User: The target is the bacterial ribonuclease E inhibitor RraB: MIDLPDDENGDVLRRMVARGDDLSRPRIVDFTQVFPTEAAARAFAAKAEADGLFAVVAMTETAENLPWDVVIEHAIAPSHAAVTALELQLAAMAESFGGRADGWGCESVIGDEPLQRPLR
The starting design is a 93-residue minibinder: SIEEEIEKALEENDEEKLEELLKEVFGENEGYKRPFENVMEAARAYLKGEMSEEEKEIFVGHLRRAVRRVLRRQRGEENAEEEGYYSKRRYLQ
How does it sit?

Model: The binder's strand pairs with target W104 and C106, while its fourth helix sets arginines against acidic target residues E73 and E107. Binder G31, Y32 and P35 lie along target A58 and M59. All structures and binding outcomes here are computed, with no experimental measurement behind them.

User: Binder Y32 rests on target A58, while R69 touches target V71 and forms a salt bridge with E73. What does Y32A+R69F do?

Model: Predicted affinity decreases sharply, and the variant has no reliable placement. Losing aromatic packing or the charge pair could each be responsible.

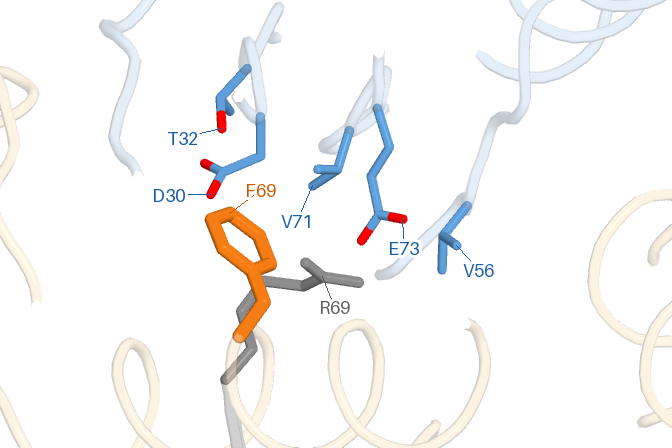
R69F near target D30, V71 and E73, with the old side chain gray, the new one orange and target residues blue. These views use one predicted model apiece and draw its polar contacts as dashes; the text follows the consensus of the predictions, so the two can differ.

User: Binder K88 contacts target E8, N9, E87 and W104; R89 and Q93 have no stable partners. How about K88L+R89Y+Q93E?

Model: This is a much poorer predicted binder, with no settled position. Leucine cannot reproduce lysine's salt bridge to target E87, a plausible cost, though the replacements are not separated.

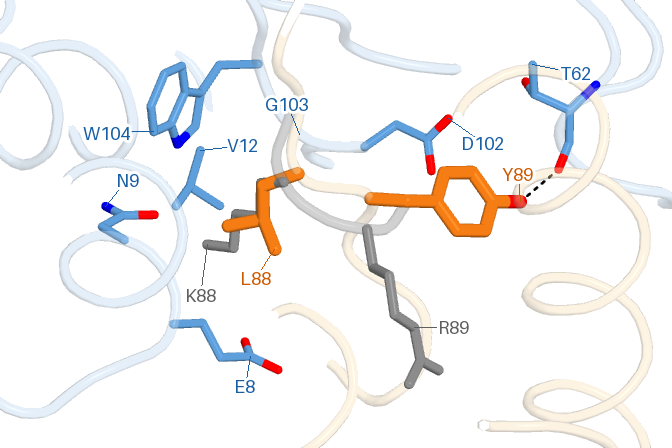
K88L and R89Y near target E8, N9 and W104.

User: R69S+R73N changes the binder arginine paired with target E73 and another that grazes target T60, T62 and D69. What happens?

Model: The pair is predicted to weaken binding greatly, leaving the arrangement uncertain. Short, neutral side chains probably serve this acidic surface poorly.

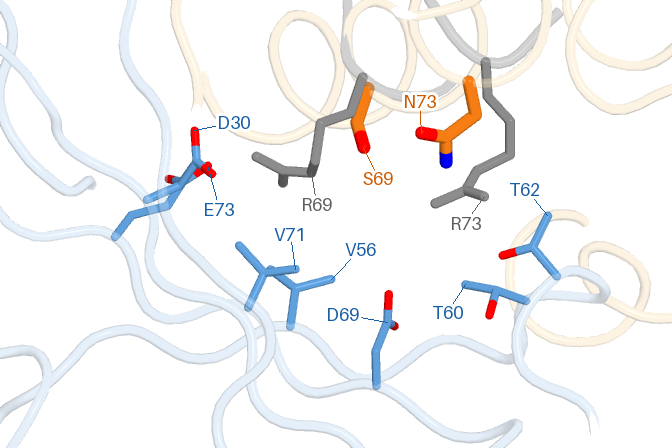
R69S and R73N near target T60, D69 and E73.

User: Binder G84 hydrogen-bonds through its backbone to target S108. What if R69D+G84Q alters it along with the arginine facing target E73?

Model: The variant comes out far behind in the prediction and docks nowhere convincingly. Aspartate may repel target E73, and glutamine may resist a backbone shape that glycine adopts easily.

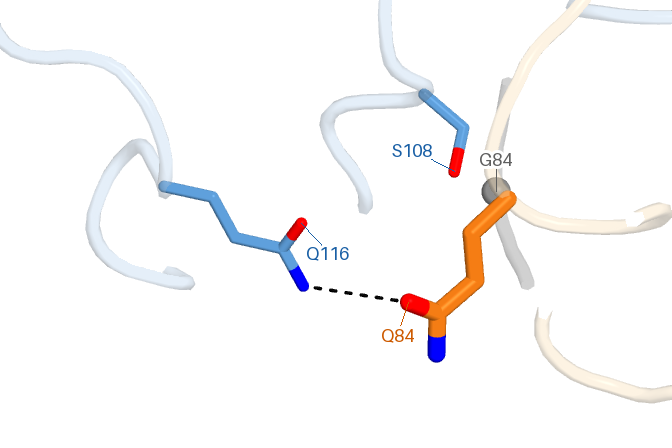
G84Q near target S108 and Q116.

User: R69L+R89S+Y91W replaces that same arginine, the unengaged R89, and Y91, whose backbone bonds to target D102. How does it fare?

Model: Predicted affinity decreases steeply, without a dependable bound structure. Leucine could cover target V71 but cannot pair with E73, which may matter alongside the other replacements.

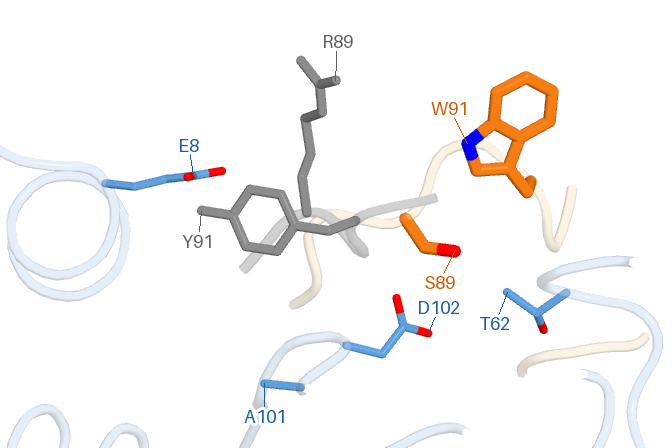
Y91W and R89S near target A101 and D102.

User: Binder N29 brushes target M59, G61 has no regular partner, and R69 meets target V71 and E73. What about N29A+G61R+R69Q?

Model: It is predicted to diminish binding severely, and no clear complex emerges. Glutamine is polar but neutral, so position 69 may need the charge, although its companions cloud that reading.

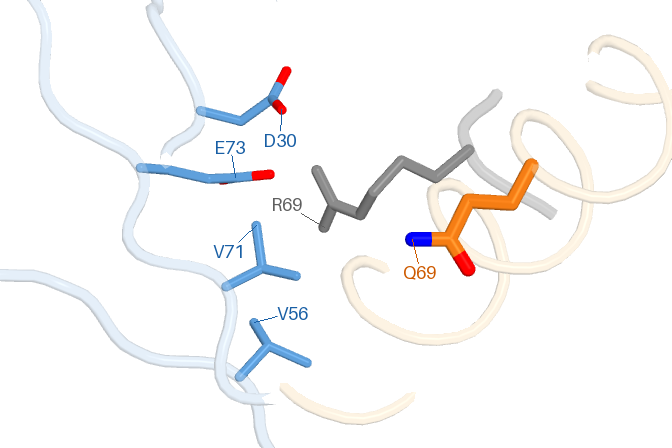
R69Q near target D30, V71 and E73.

User: Binder H62 touches target F54 and hydrogen-bonds to E73. Y85 hydrogen-bonds to target D30 and lies over G105, C106 and E107. What does H62R+Y85F give?

Model: Predicted affinity increases, making this the incumbent. Binder R62 keeps the F54 contact and F85 keeps the strand packing, while both hydrogen bonds disappear. Binder R69 gains a salt bridge with target D30. Removing the tyrosine hydroxyl may free D30 for arginine, but neither replacement is tested alone.

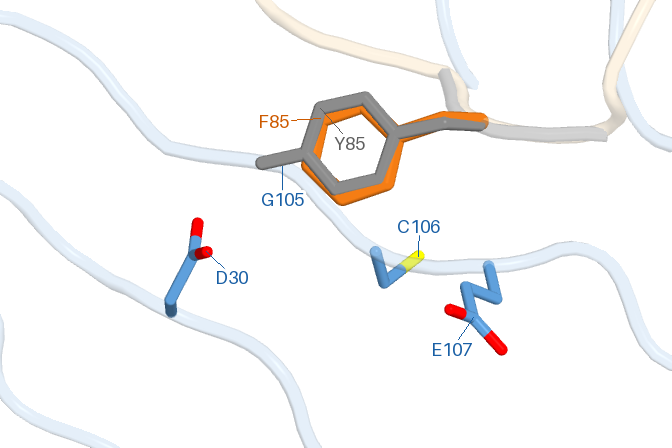
Y85F near target D30, G105, C106 and E107.

User: In this incumbent, R68 forms a salt bridge with target E107, and R90 skims target D102. What follows from R68M+R90S?

Model: The prediction puts it far behind. Binder M68 finds no lasting partner, while S90 rests against target D102. Binder R64 takes over target E107 and R62 pairs with target E73, but binder G31 and Y32 lose their contacts with target M59 and A58, and R65 its packing on E73. The substitute salt bridges apparently do not compensate.

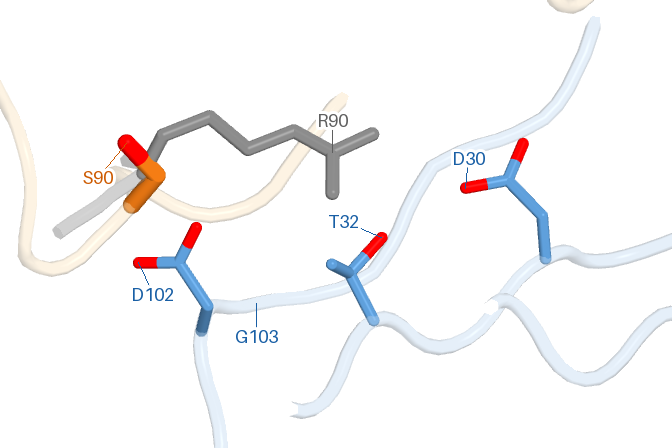
R90S near target D102 and G103.

User: Binder R69 now bridges target D30 and E73, and G84 still bonds to target S108. How does R69Y+G84A compare?

Model: It is a far poorer predicted binder whose position is unresolved. Tyrosine cannot balance those carboxylates, and even alanine may disturb the glycine loop.

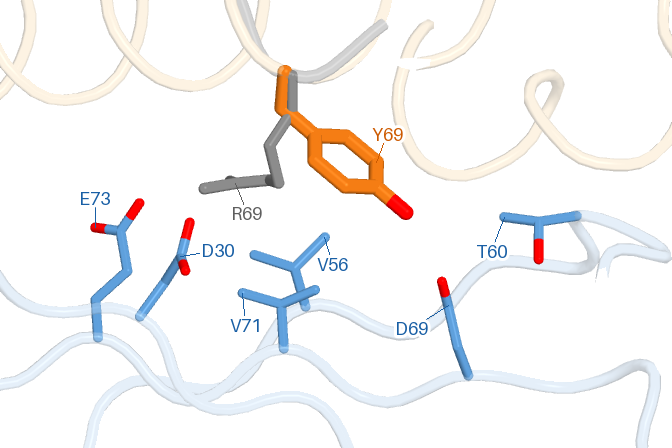
R69Y near target D30, V71 and E73.

User: Binder Y86 lies against target R15, M16, R19 and S108, hydrogen-bonding to R19 and, by backbone, C106. K88 pairs with target E87 and W104, and R89 grazes target E8, D102 and G103. What about Y86F+K88N+R89Y?

Model: Together they are predicted to weaken binding drastically, with no trustworthy docking. Phenylalanine lacks tyrosine's hydroxyl, and asparagine lacks lysine's reach and charge; either could loosen the strand.

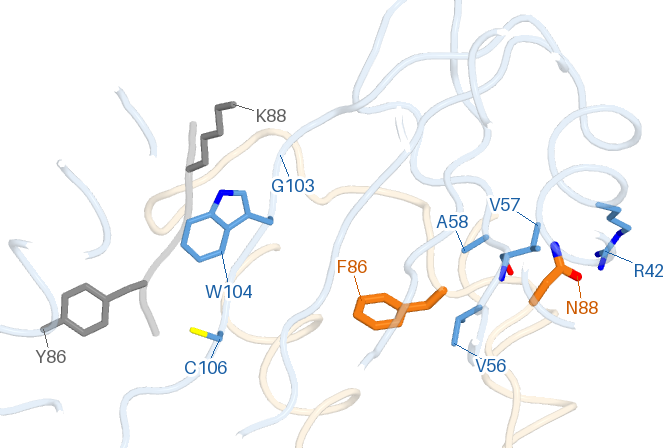
K88N and Y86F, shown with target residues including W104 and C106.

User: Binder R73 touches target T60, F85 covers target G105 to E107, and Y86 leans on the target helix around M16. What does R73E+F85M+Y86L do?

Model: Predicted affinity decreases greatly, and the fit becomes indeterminate. Flat aromatic rings may support the strand better than these aliphatic chains, and glutamate adds negative charge near an acidic surface.

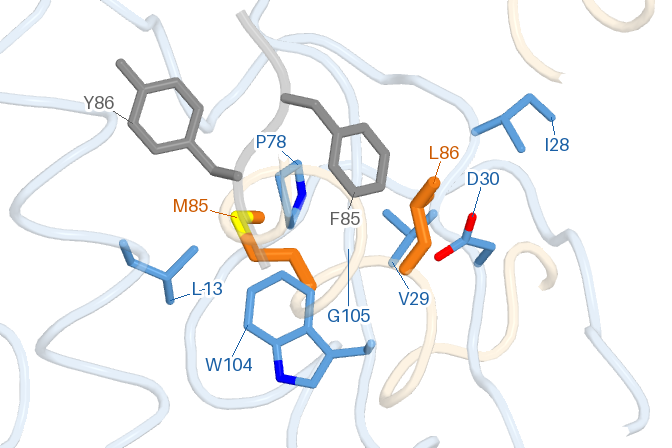
Y86L and F85M, shown with target residues including D30, W104 and G105.

User: G31M+R62V+Y86Q changes the binder's backbone partner for target M59, its contact with target F54, and the tyrosine beside target R19. What is the result?

Model: The variant trails far behind in the prediction, with no credible binding arrangement. Crowding at 31, shorter reach at 62 and the missing ring at 86 are all possible causes.

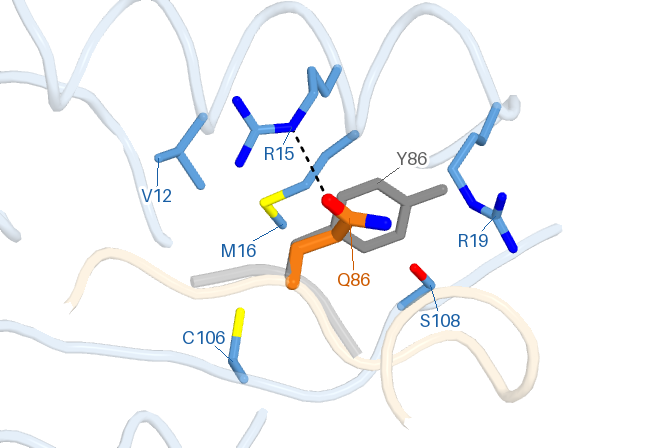
Y86Q near target R15, M16 and R19.

User: Binder R34 sits close to the similarly charged target R42, while R64 has no consistent contact. How does R34M+R64F do?

Model: This pair is predicted to strengthen binding and becomes the incumbent. Binder M34 packs against target V56, while F64 has no stable partner. Binder K33 takes over from G31 in bonding to target M59 and forms a salt bridge with E61; binder R73 leaves target T60. Exchanging repulsion for hydrophobic packing plausibly helps, though the contribution of F64 is not isolated.

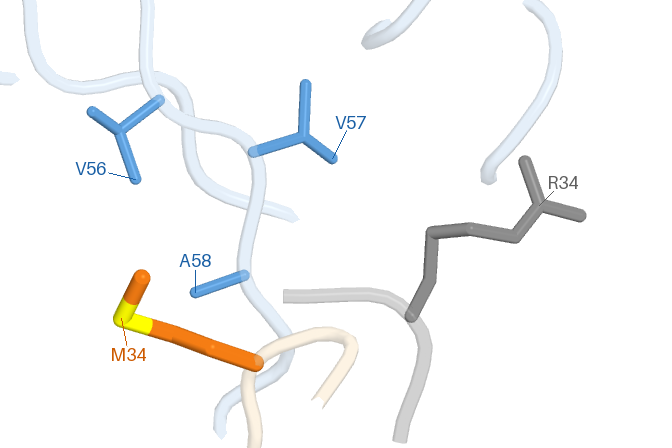
R34M near target V56, V57 and A58.

User: Binder P35 only brushes target V57, and K48 and E57 make no lasting target contact. What about P35V+K48A+E57Q?

Model: It is a better predicted binder and the new incumbent. Binder V35 lightly touches target V56, V57 and A58, while A48 and Q57 remain unengaged. The binder shifts: G31 regains target M59, M34 meets target V57, V60 reaches target P118, and K33 loses its contacts. Replacing proline may let the helix settle differently, but the contacts do not clearly explain the gain.

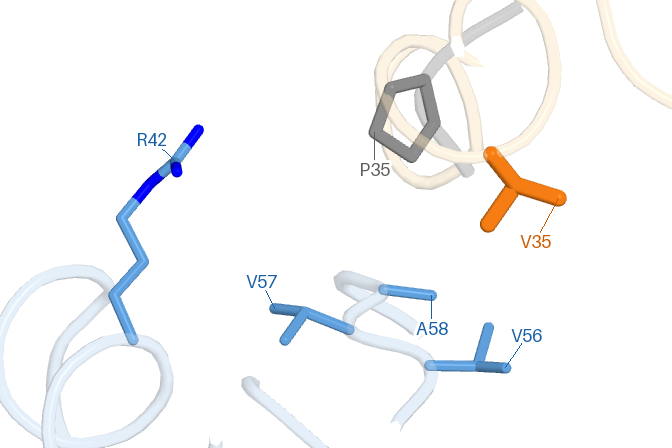
P35V near target V56, V57 and A58.

User: Here binder E7 touches target L119, R69 bridges target D30 and E73, and R90 grazes target A101 and D102. What does E7Y+R69S+R90M give?

Model: Predicted affinity decreases markedly, and the binder cannot be placed with confidence. Losing the salt bridges is a likely cause, consistent with every earlier variant that changes R69.

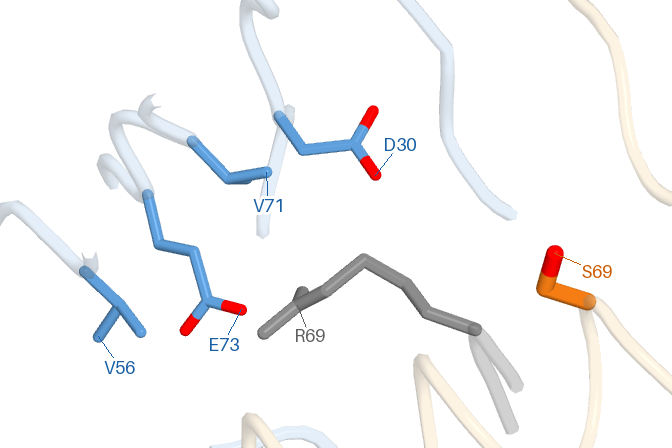
R69S near target D30, V71 and E73.

User: And E7I+G31A, at the binder's contact with target L119 and its backbone bond to target M59?

Model: That is predicted to diminish binding substantially. Binder I7 has no persistent contact, and binder R73 loses a hydrogen bond to target T62, yet A31 keeps the M59 bond. These modest changes do not explain so large a drop.

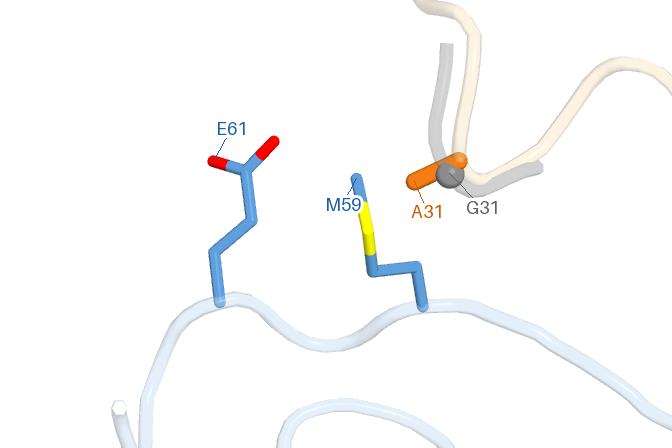
G31A near target M59 and E61.

User: Binder G84 bonds to target S108, and K88 engages target E8, N9, E87 and W104. How does G84K+K88F fare?

Model: It is a much poorer predicted binder, lacking a well-defined position. As in earlier variants at these sites, losing glycine's flexibility or lysine's charge may unsettle the strand.

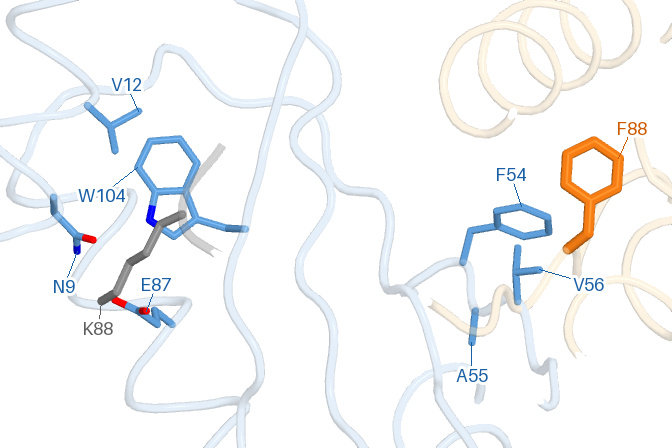
K88F, shown with target N9, E87 and W104.

User: Binder V35 skims target V56 to A58, E81 forms a salt bridge with target R15, and Y86 contacts target R15, M16 and R19. What about V35F+E81S+Y86K?

Model: The combination is predicted to weaken binding heavily, with no reliable complex. It removes an acid and adds a positive charge beside target arginines, which probably hurts; phenylalanine may also crowd position 35.

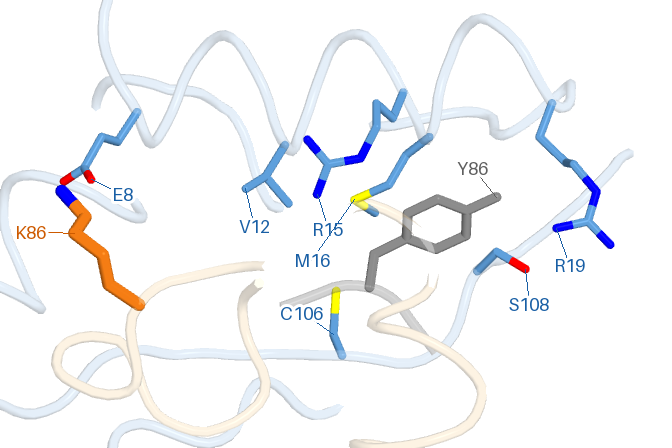
Y86K near target R15, M16 and R19.

User: Which design is best overall?

Model: The incumbent carrying H62R+Y85F, R34M+R64F and P35V+K48A+E57Q comes out far ahead of the start in the prediction. Its sequence is: SIEEEIEKALEENDEEKLEELLKEVFGENEGYKMVFENVMEAARAYLAGEMSEEEKQIFVGRLFRAVRRVLRRQRGEENAEEEGFYSKRRYLQ

Its interface is modelled with confidence, with binder M34 against target V57 and W68, and binder F64 against target L119.

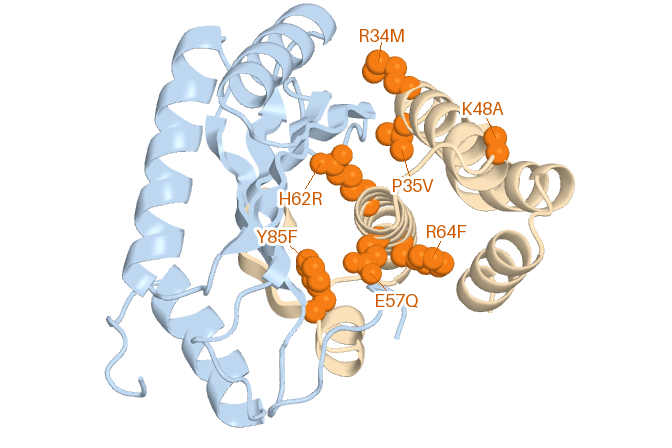
The final complex, with the target pale blue, the binder pale orange and side chains differing from the start as orange spheres.

User: What does this target want from a binder?

Model: The predictions favor long, positive side chains facing its acids: binder R69 at target D30 and E73, R65 at E73, R68 at E107, and K88 at E87. They favor a strand paired with target W104 and C106, preceded by G84 and carrying aromatic F85 and Y86, with binder E81 opposite target R15. Around target V56 to M59, they favor glycine at binder 31, tyrosine at 32, and moderate hydrophobic side chains at 34 and 35.

They disfavor removing the charge at binder 68, 69 or 88, replacing glycine at 31 or 84, giving up tyrosine at 86, and placing positive charges beside target R15, R19 or R42. Because every variant combines replacements, these preferences at individual positions remain inferences.